The target is the Rieske domain of cholesterol 7-desaturase nvd from Drosophila melanogaster.

Target sequence: YGILKSSQLKAGEATCVSCLGEDLVIFRSKKDIVFILDAYCPHLGANLGIGGSVADDCVICPFHQWKFRGTDGLCINIPYSTSVPKGSKLKKWISQEVDGFIFI

Starting nanobody, numbered sequentially along the chain: EVQLVESGGGLVQPGGSLTLSCAASGFSISIYDMAWYRQAPGKKRELVAGITSKGIPEYMDSVKGRFTISRDNAKNSVYLQMNSLRAEDTAVYYCAAFNIEEEIYRYWGQGTLVTVSS

Co-folded model of the target and the binder:
């Protein structure tokens, strides 16, 4: 499915879209790579596409800054903890960017 | 037995204030991230505010500036100060506890009803 125009997602931006009955976060790294994950942080359920930030290939939760890697959805950093829970992972969605559109 | 018990709900006029309390028993909240959720009739349960074990509060935009979450580890309790209440704040409010090390365990209270109506 085509879910967004490429021009609607700038490098370093994250946004929320609804597709296939799911809320998703779509973000573009500063290296111009698009990632798509489930939108809701597993910590407390904050929406990563609303107020979330991008660092490298990761999206950062706006609530308590849990950091999720775009390539696999794994939580890789919690700023106030020395460890991350092993089950702290978001579903990754496979995407393509073709002819000025982002597809799932 | 692990319990979270919410109290302080009631009927309040628009523009009014309420303080909700959440008392924990059977465990210490000192290492838990704590949060308030609410569920209005016919709606999904939604996050309202959270506070980390280190005391860092955050709020959903709909309540930011009106609600204040706090914790008192000595009293094993969490609070939600609700000011400038609106009709859309009417819901059952739930307290929850989350332990990062136990990632799949989240303890819930039974809820306290807040009704904002003239």

All structures and outcomes here are computed predictions, not laboratory measurements.

## Candidate 1: position 58

Changing E to M at position 58, in the binder's CDR2, is predicted to impair binding. In the starting design, E58 lies against target F63 and H64. Methionine might seem a good partner for these rings, but the variant cannot be placed reliably on the target, so there are no new contacts to explain the result. E58 stays.

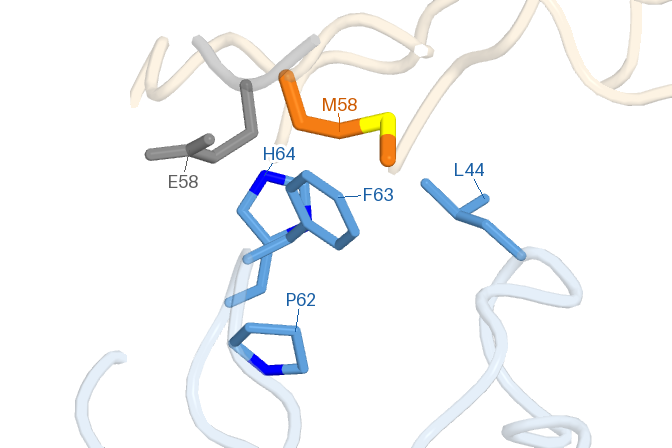
E to M at binder position 58, with the old side chain in gray, the new one in orange, and target L44, P62, F63 and H64 in blue. The close-ups each come from a single predicted structure, whose polar contacts are dashed; the text counts only contacts that most of the models share.

## Candidate 2: position 51

With I to T at position 51, also in CDR2, predicted binding is essentially unchanged. Isoleucine only grazes target H64, and the smaller, more polar threonine does the same, which suggests that this side chain contributes little to the interface. The starting design remains the best so far.

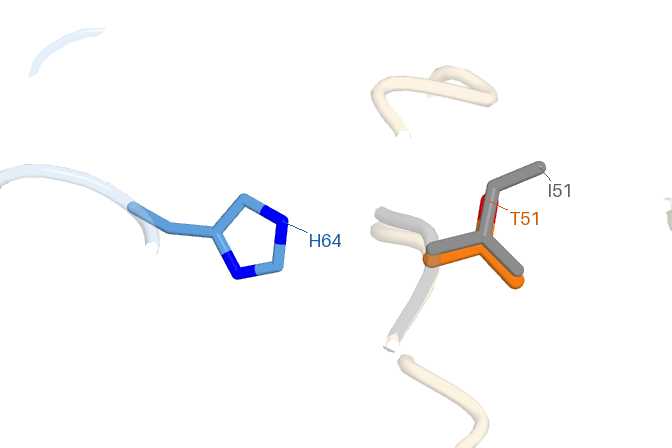
I to T at binder position 51, beside target H64.

## Candidate 3: position 33

The modelled interaction gets weaker with D to L at position 33, in CDR1. The aspartate rests against target H43 and Y80 and forms hydrogen bonds to them, whereas the leucine variant has no dependable binding arrangement. A leucine side chain cannot form hydrogen bonds, which is a plausible cause of the loss. D33 is retained.

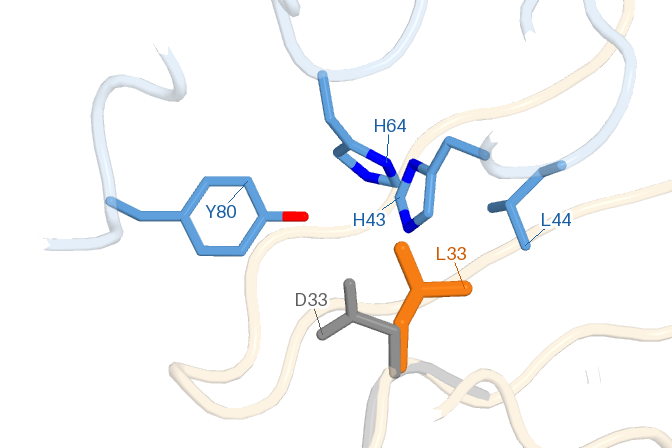
D to L at binder position 33, with the variant laid onto the earlier design's pose near target H43, L44, H64 and Y80.

## Candidate 4: position 101

Changing E to R at position 101, in CDR3, is predicted to improve binding. The glutamate only brushes target S83, and the arginine makes similarly light contact with S83 and P85. Larger differences appear nearby: binder E102 gains a backbone-to-backbone hydrogen bond with target K86, while binder I100 loses contact with target P85 and binder R106 loses its hydrogen bonds to the backbone of target P42 and H43.

The benefit may come from the reversed charge or from a shift in the loop, though the contacts do not settle this. R101 is carried forward.

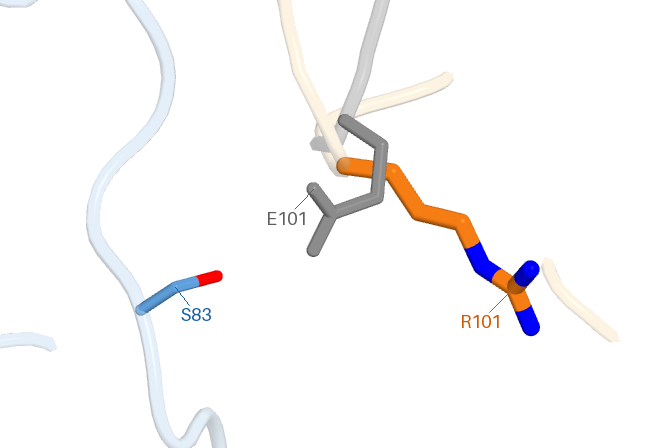
E to R at binder position 101, near target S83.

## Candidate 5: position 59

Y to F at position 59, in CDR2, leaves predicted binding about level with the best design so far. Either ring makes only glancing contact with target F63, so the tyrosine hydroxyl appears to add little. Y59 stays.

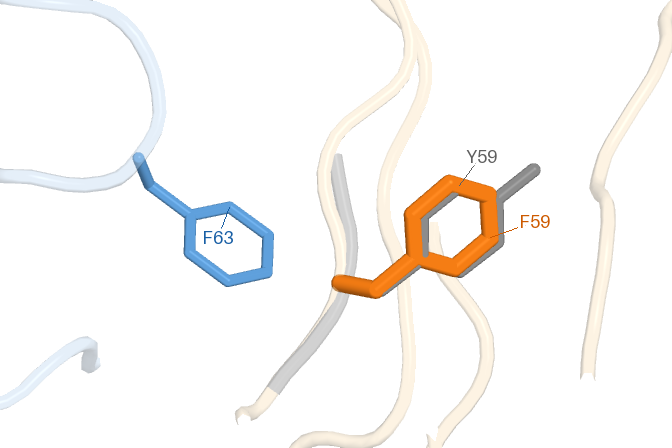
Y to F at binder position 59, next to target F63.

## Candidate 6: position 98

With F to Y at position 98, in CDR3, the modelled interface deteriorates. In the best design so far, F98 sits against target L44; the tyrosine meets target H43 and W66 instead. Binder Y37 gains contact with L44, and binder R106 recovers its hydrogen bonds to the backbone of target P42 and H43. However, the backbone bond from binder E102 to target K86 disappears, as does the packing of binder D33 against target Y80 and binder I104 against target P42.

The added hydroxyl may make the ring too large or too polar for its place beside L44. The change is dropped.

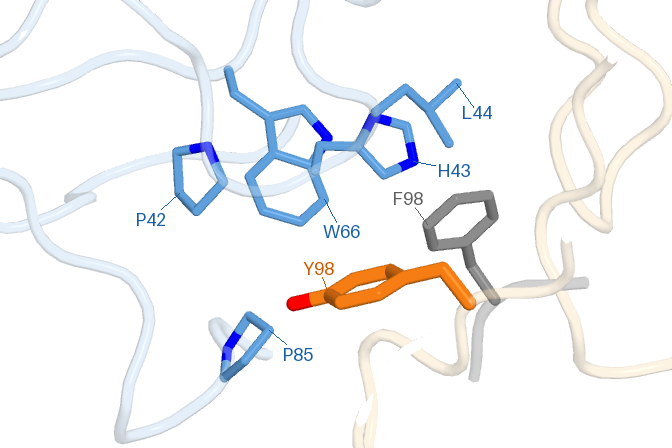
F to Y at binder position 98, among target P42, H43, L44, W66 and P85.

## Candidate 7: position 102

Predicted binding is much the same after E to I at position 102, in CDR3. Both residues hydrogen-bond through their backbone to the backbone of target K86. That bond uses no side-chain atoms, which probably explains why a hydrophobic residue can stand in for a charged one. E102 is kept.

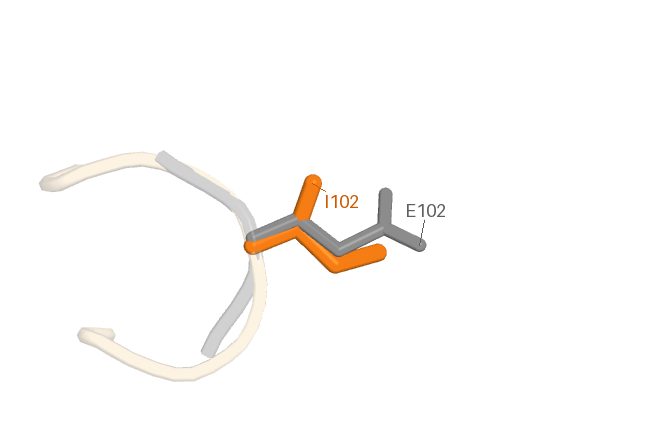
E to I at binder position 102, with no target residue close enough to be drawn.

## Candidate 8: position 58

E to A at position 58 is expected to enhance affinity. Alanine touches target F63 and H64 just as glutamate does, so the contacts alone do not explain the gain. A methyl group may fit against these rings without the cost of confining a long side chain or partly burying a charge. Since uncharged methionine fares poorly here, small size seems more important than neutrality alone. A58 joins R101 in the best design so far.

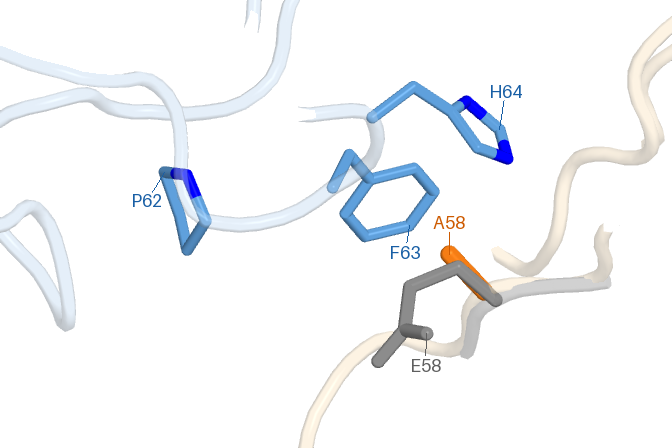
E to A at binder position 58, beside target P62, F63 and H64.

## Candidate 9: position 101

Changing R to K at position 101 makes no appreciable difference to predicted binding. Lysine keeps the positive charge and, like arginine, skims target S83 and P85. This is consistent with charge mattering more than the exact shape of the side chain, although simply being rid of the glutamate could also account for it. R101 stays.

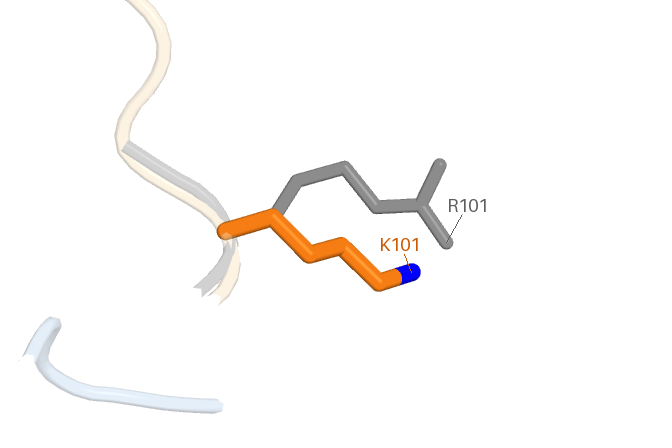
R to K at binder position 101, with no target residue near enough to appear.

## Candidate 10: position 98

The modelled interaction gets stronger with F to V at position 98. Valine preserves the hydrophobic contact with target L44 using much less bulk. Elsewhere, binder I104 gains contact with target S88, and binder R106 regains a hydrogen bond to the backbone of target H43. Together with the tyrosine result, this suggests that a compact, nonpolar residue lets the rest of CDR3 settle against the target. V98 is carried forward.

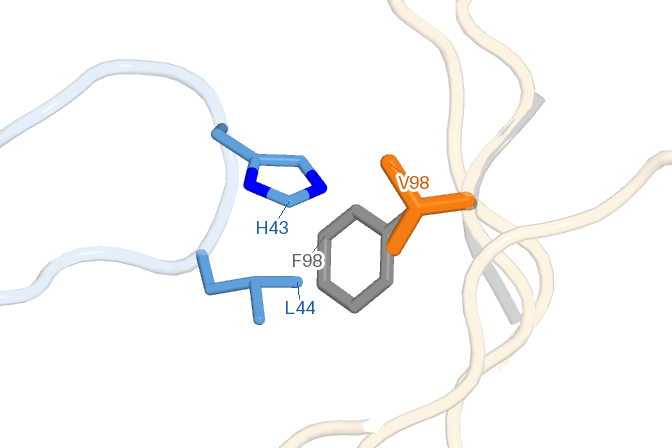
F to V at binder position 98, next to target H43 and L44.

## Candidate 11: position 35

With A to W at position 35, in CDR1, predicted binding is greatly reduced. The alanine lies directly against target L44, which binder L47 and V98 also touch. No reliable complex emerges for the tryptophan variant. The likely reason is that its large indole ring takes up the space L44 needs. A35 is retained.

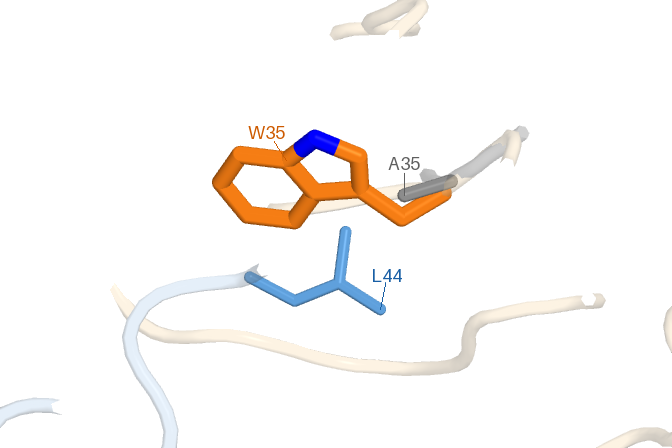
A to W at binder position 35, beside target L44.

## Candidate 12: position 52

T to I at position 52, in CDR2, leaves the modelled interaction about as strong as before. Isoleucine, branched like threonine but without its hydroxyl, rests on the same target residues, H64 and Y80. Binder D33 loses its packing against target H43, and binder A58 no longer reaches H64. A more hydrophobic contact at position 52 may offset these losses, or they may matter little. This candidate is not adopted.

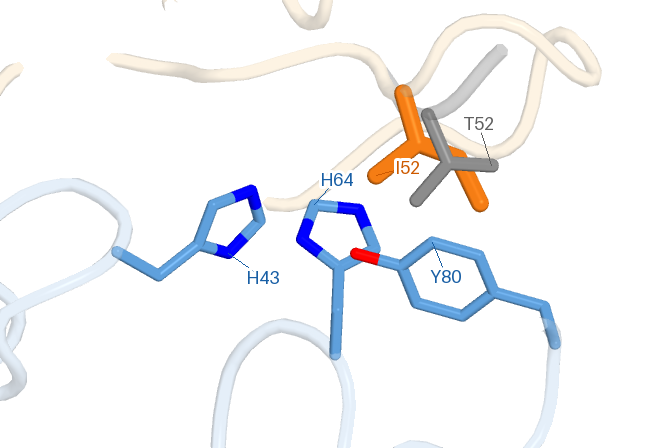
T to I at binder position 52, near target H43, H64 and Y80.

## Candidate 13: position 100

After I to V at position 100, in CDR3, predicted binding is effectively unchanged. Isoleucine spans target W66 and Y80, while the shorter valine reaches only W66. Binder D33 also loses its hydrogen bond to Y80 and its packing against target H43. The contacts do not explain why these losses cost so little. I100 stays.

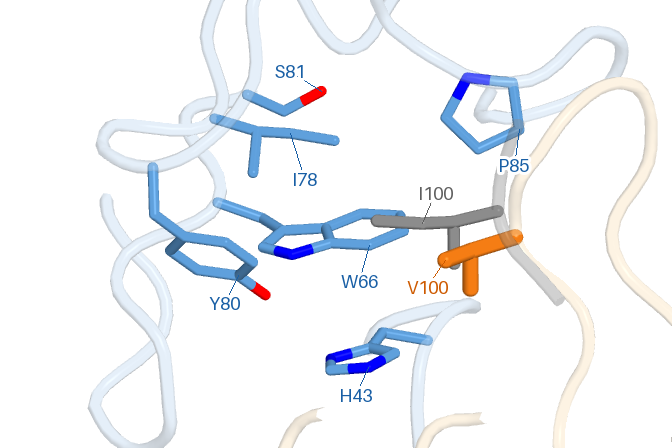
I to V at binder position 100, with nearby target residues including H43, W66, Y80 and P85.

## Candidate 14: position 102

Expected affinity holds steady with E to D at position 102. The shorter acidic residue maintains the main-chain hydrogen bond with target K86. As with isoleucine, the position seems to contribute through its backbone, with little regard for the side chain. The best design so far keeps E102.

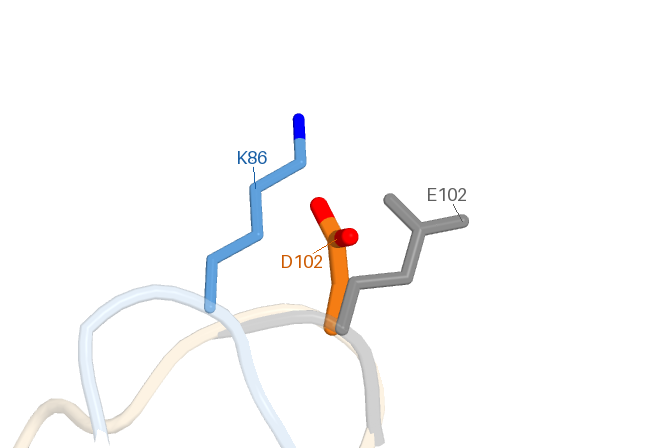
E to D at binder position 102, next to target K86.

## Candidate 15: position 33

D to S at position 33 is expected to reduce affinity. Serine still touches target H43 and hydrogen-bonds to it, but lacks the aspartate's bond and packing with target Y80. Binder I100 also loses contact with Y80, and binder M60 with target F63, while binder E103 gains contact with target K86.

Both serine and leucine fall short here, suggesting that aspartate's charge and hydrogen-bonding reach suit the site. The bond to Y80 is unlikely to be the whole explanation, since candidate 13 loses it without a clear penalty. D33 stays.

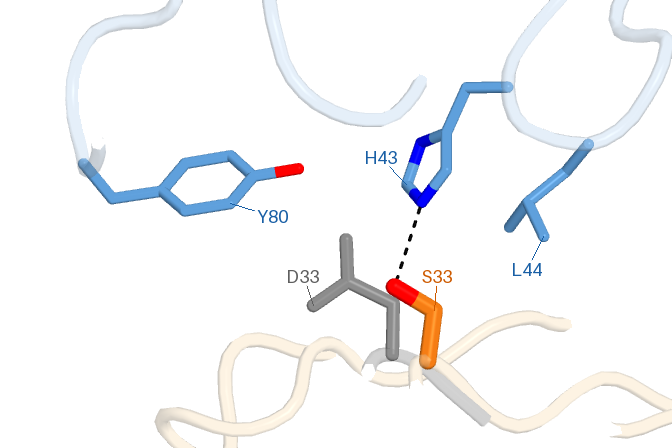
D to S at binder position 33, near target H43, L44 and Y80.

## Candidate 16: positions 52, 54 and 56

This candidate combines T to I at position 52, K to I at position 54 and I to Q at position 56, all in CDR2, and the modelled interface improves. Like the residues they replace, I52 lies against target H64 and Y80, and I54 against Y80. Q56 preserves the packing and backbone hydrogen bond with H64 and adds a hydrogen bond to target Q65. Binder A58 loses contact with H64.

The glutamine's new bond may help, as may a more hydrophobic surface against the Y80 ring. No single change can be credited: I52 alone makes little difference, and the other two are not tested separately. All three are kept.

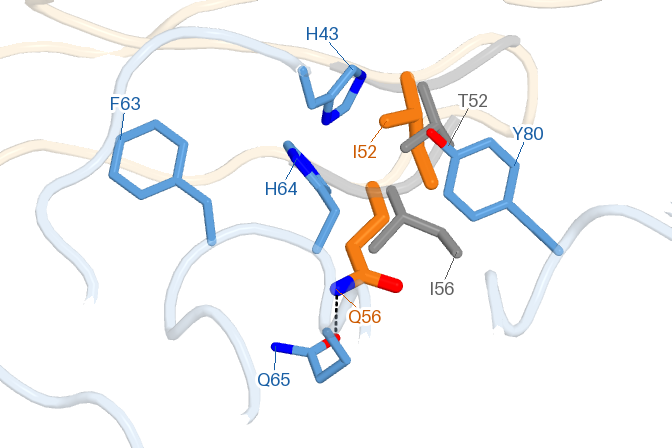
I to Q at binder position 56 and T to I at position 52, with target H43, F63, H64, Q65 and Y80.

## The best design and what the predictions favor

Candidate 16 is the best design overall, with predicted binding greatly improved over the start and a confidently modelled interface. It differs from the starting nanobody by I52, I54, Q56, A58, V98 and R101.

Final sequence: EVQLVESGGGLVQPGGSLTLSCAASGFSISIYDMAWYRQAPGKKRELVAGIISIGQPAYMDSVKGRFTISRDNAKNSVYLQMNSLRAEDTAVYYCAAVNIREEIYRYWGQGTLVTVSS

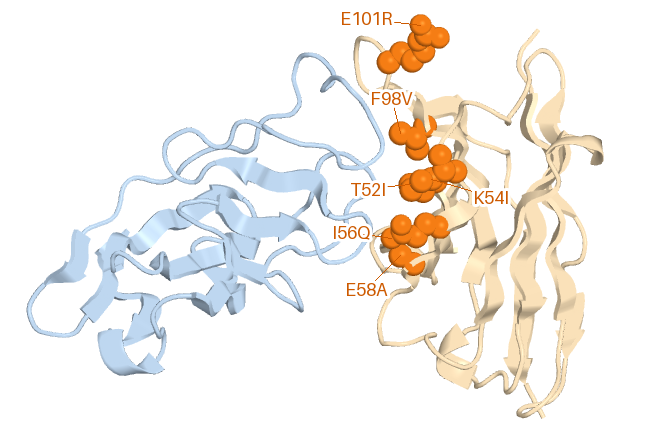
The whole final complex, with the target in pale blue, the binder in pale orange and the side chains that differ from the start as orange spheres.

The predictions favor compact, nonpolar side chains facing target L44 and F63: alanine at binder position 35 and valine at 98 against L44, and alanine at 58 against F63. The binder's framework completes this patch, with Y37 hydrogen-bonding to the L44 backbone, L47 touching target L44, A46 and F63, and M60 touching F63. Alternatives at those framework positions are untested.

Against target H43 and Y80, aspartate is the preferred residue of those tried at binder position 33. In CDR2, hydrophobic I52 and I54 against Y80 are favored as a set with polar Q56, which bonds to target H64 and Q65.

In CDR3, position 100 accepts isoleucine or valine against target W66, and position 101 does better with arginine than glutamate, with lysine about equal to arginine. Position 102 bonds to target K86 through its backbone and tolerates each side chain tried. Binder I104, against target P42, W66 and P85, and binder R106, bonded to the backbone of target P42 and H43, also belong to the interface but are never varied. The changes tried at peripheral positions 51 and 59 have little effect.

The predictions argue against methionine at 58, tyrosine at 98, leucine or serine at 33 and, most strongly, a side chain as bulky as tryptophan at 35.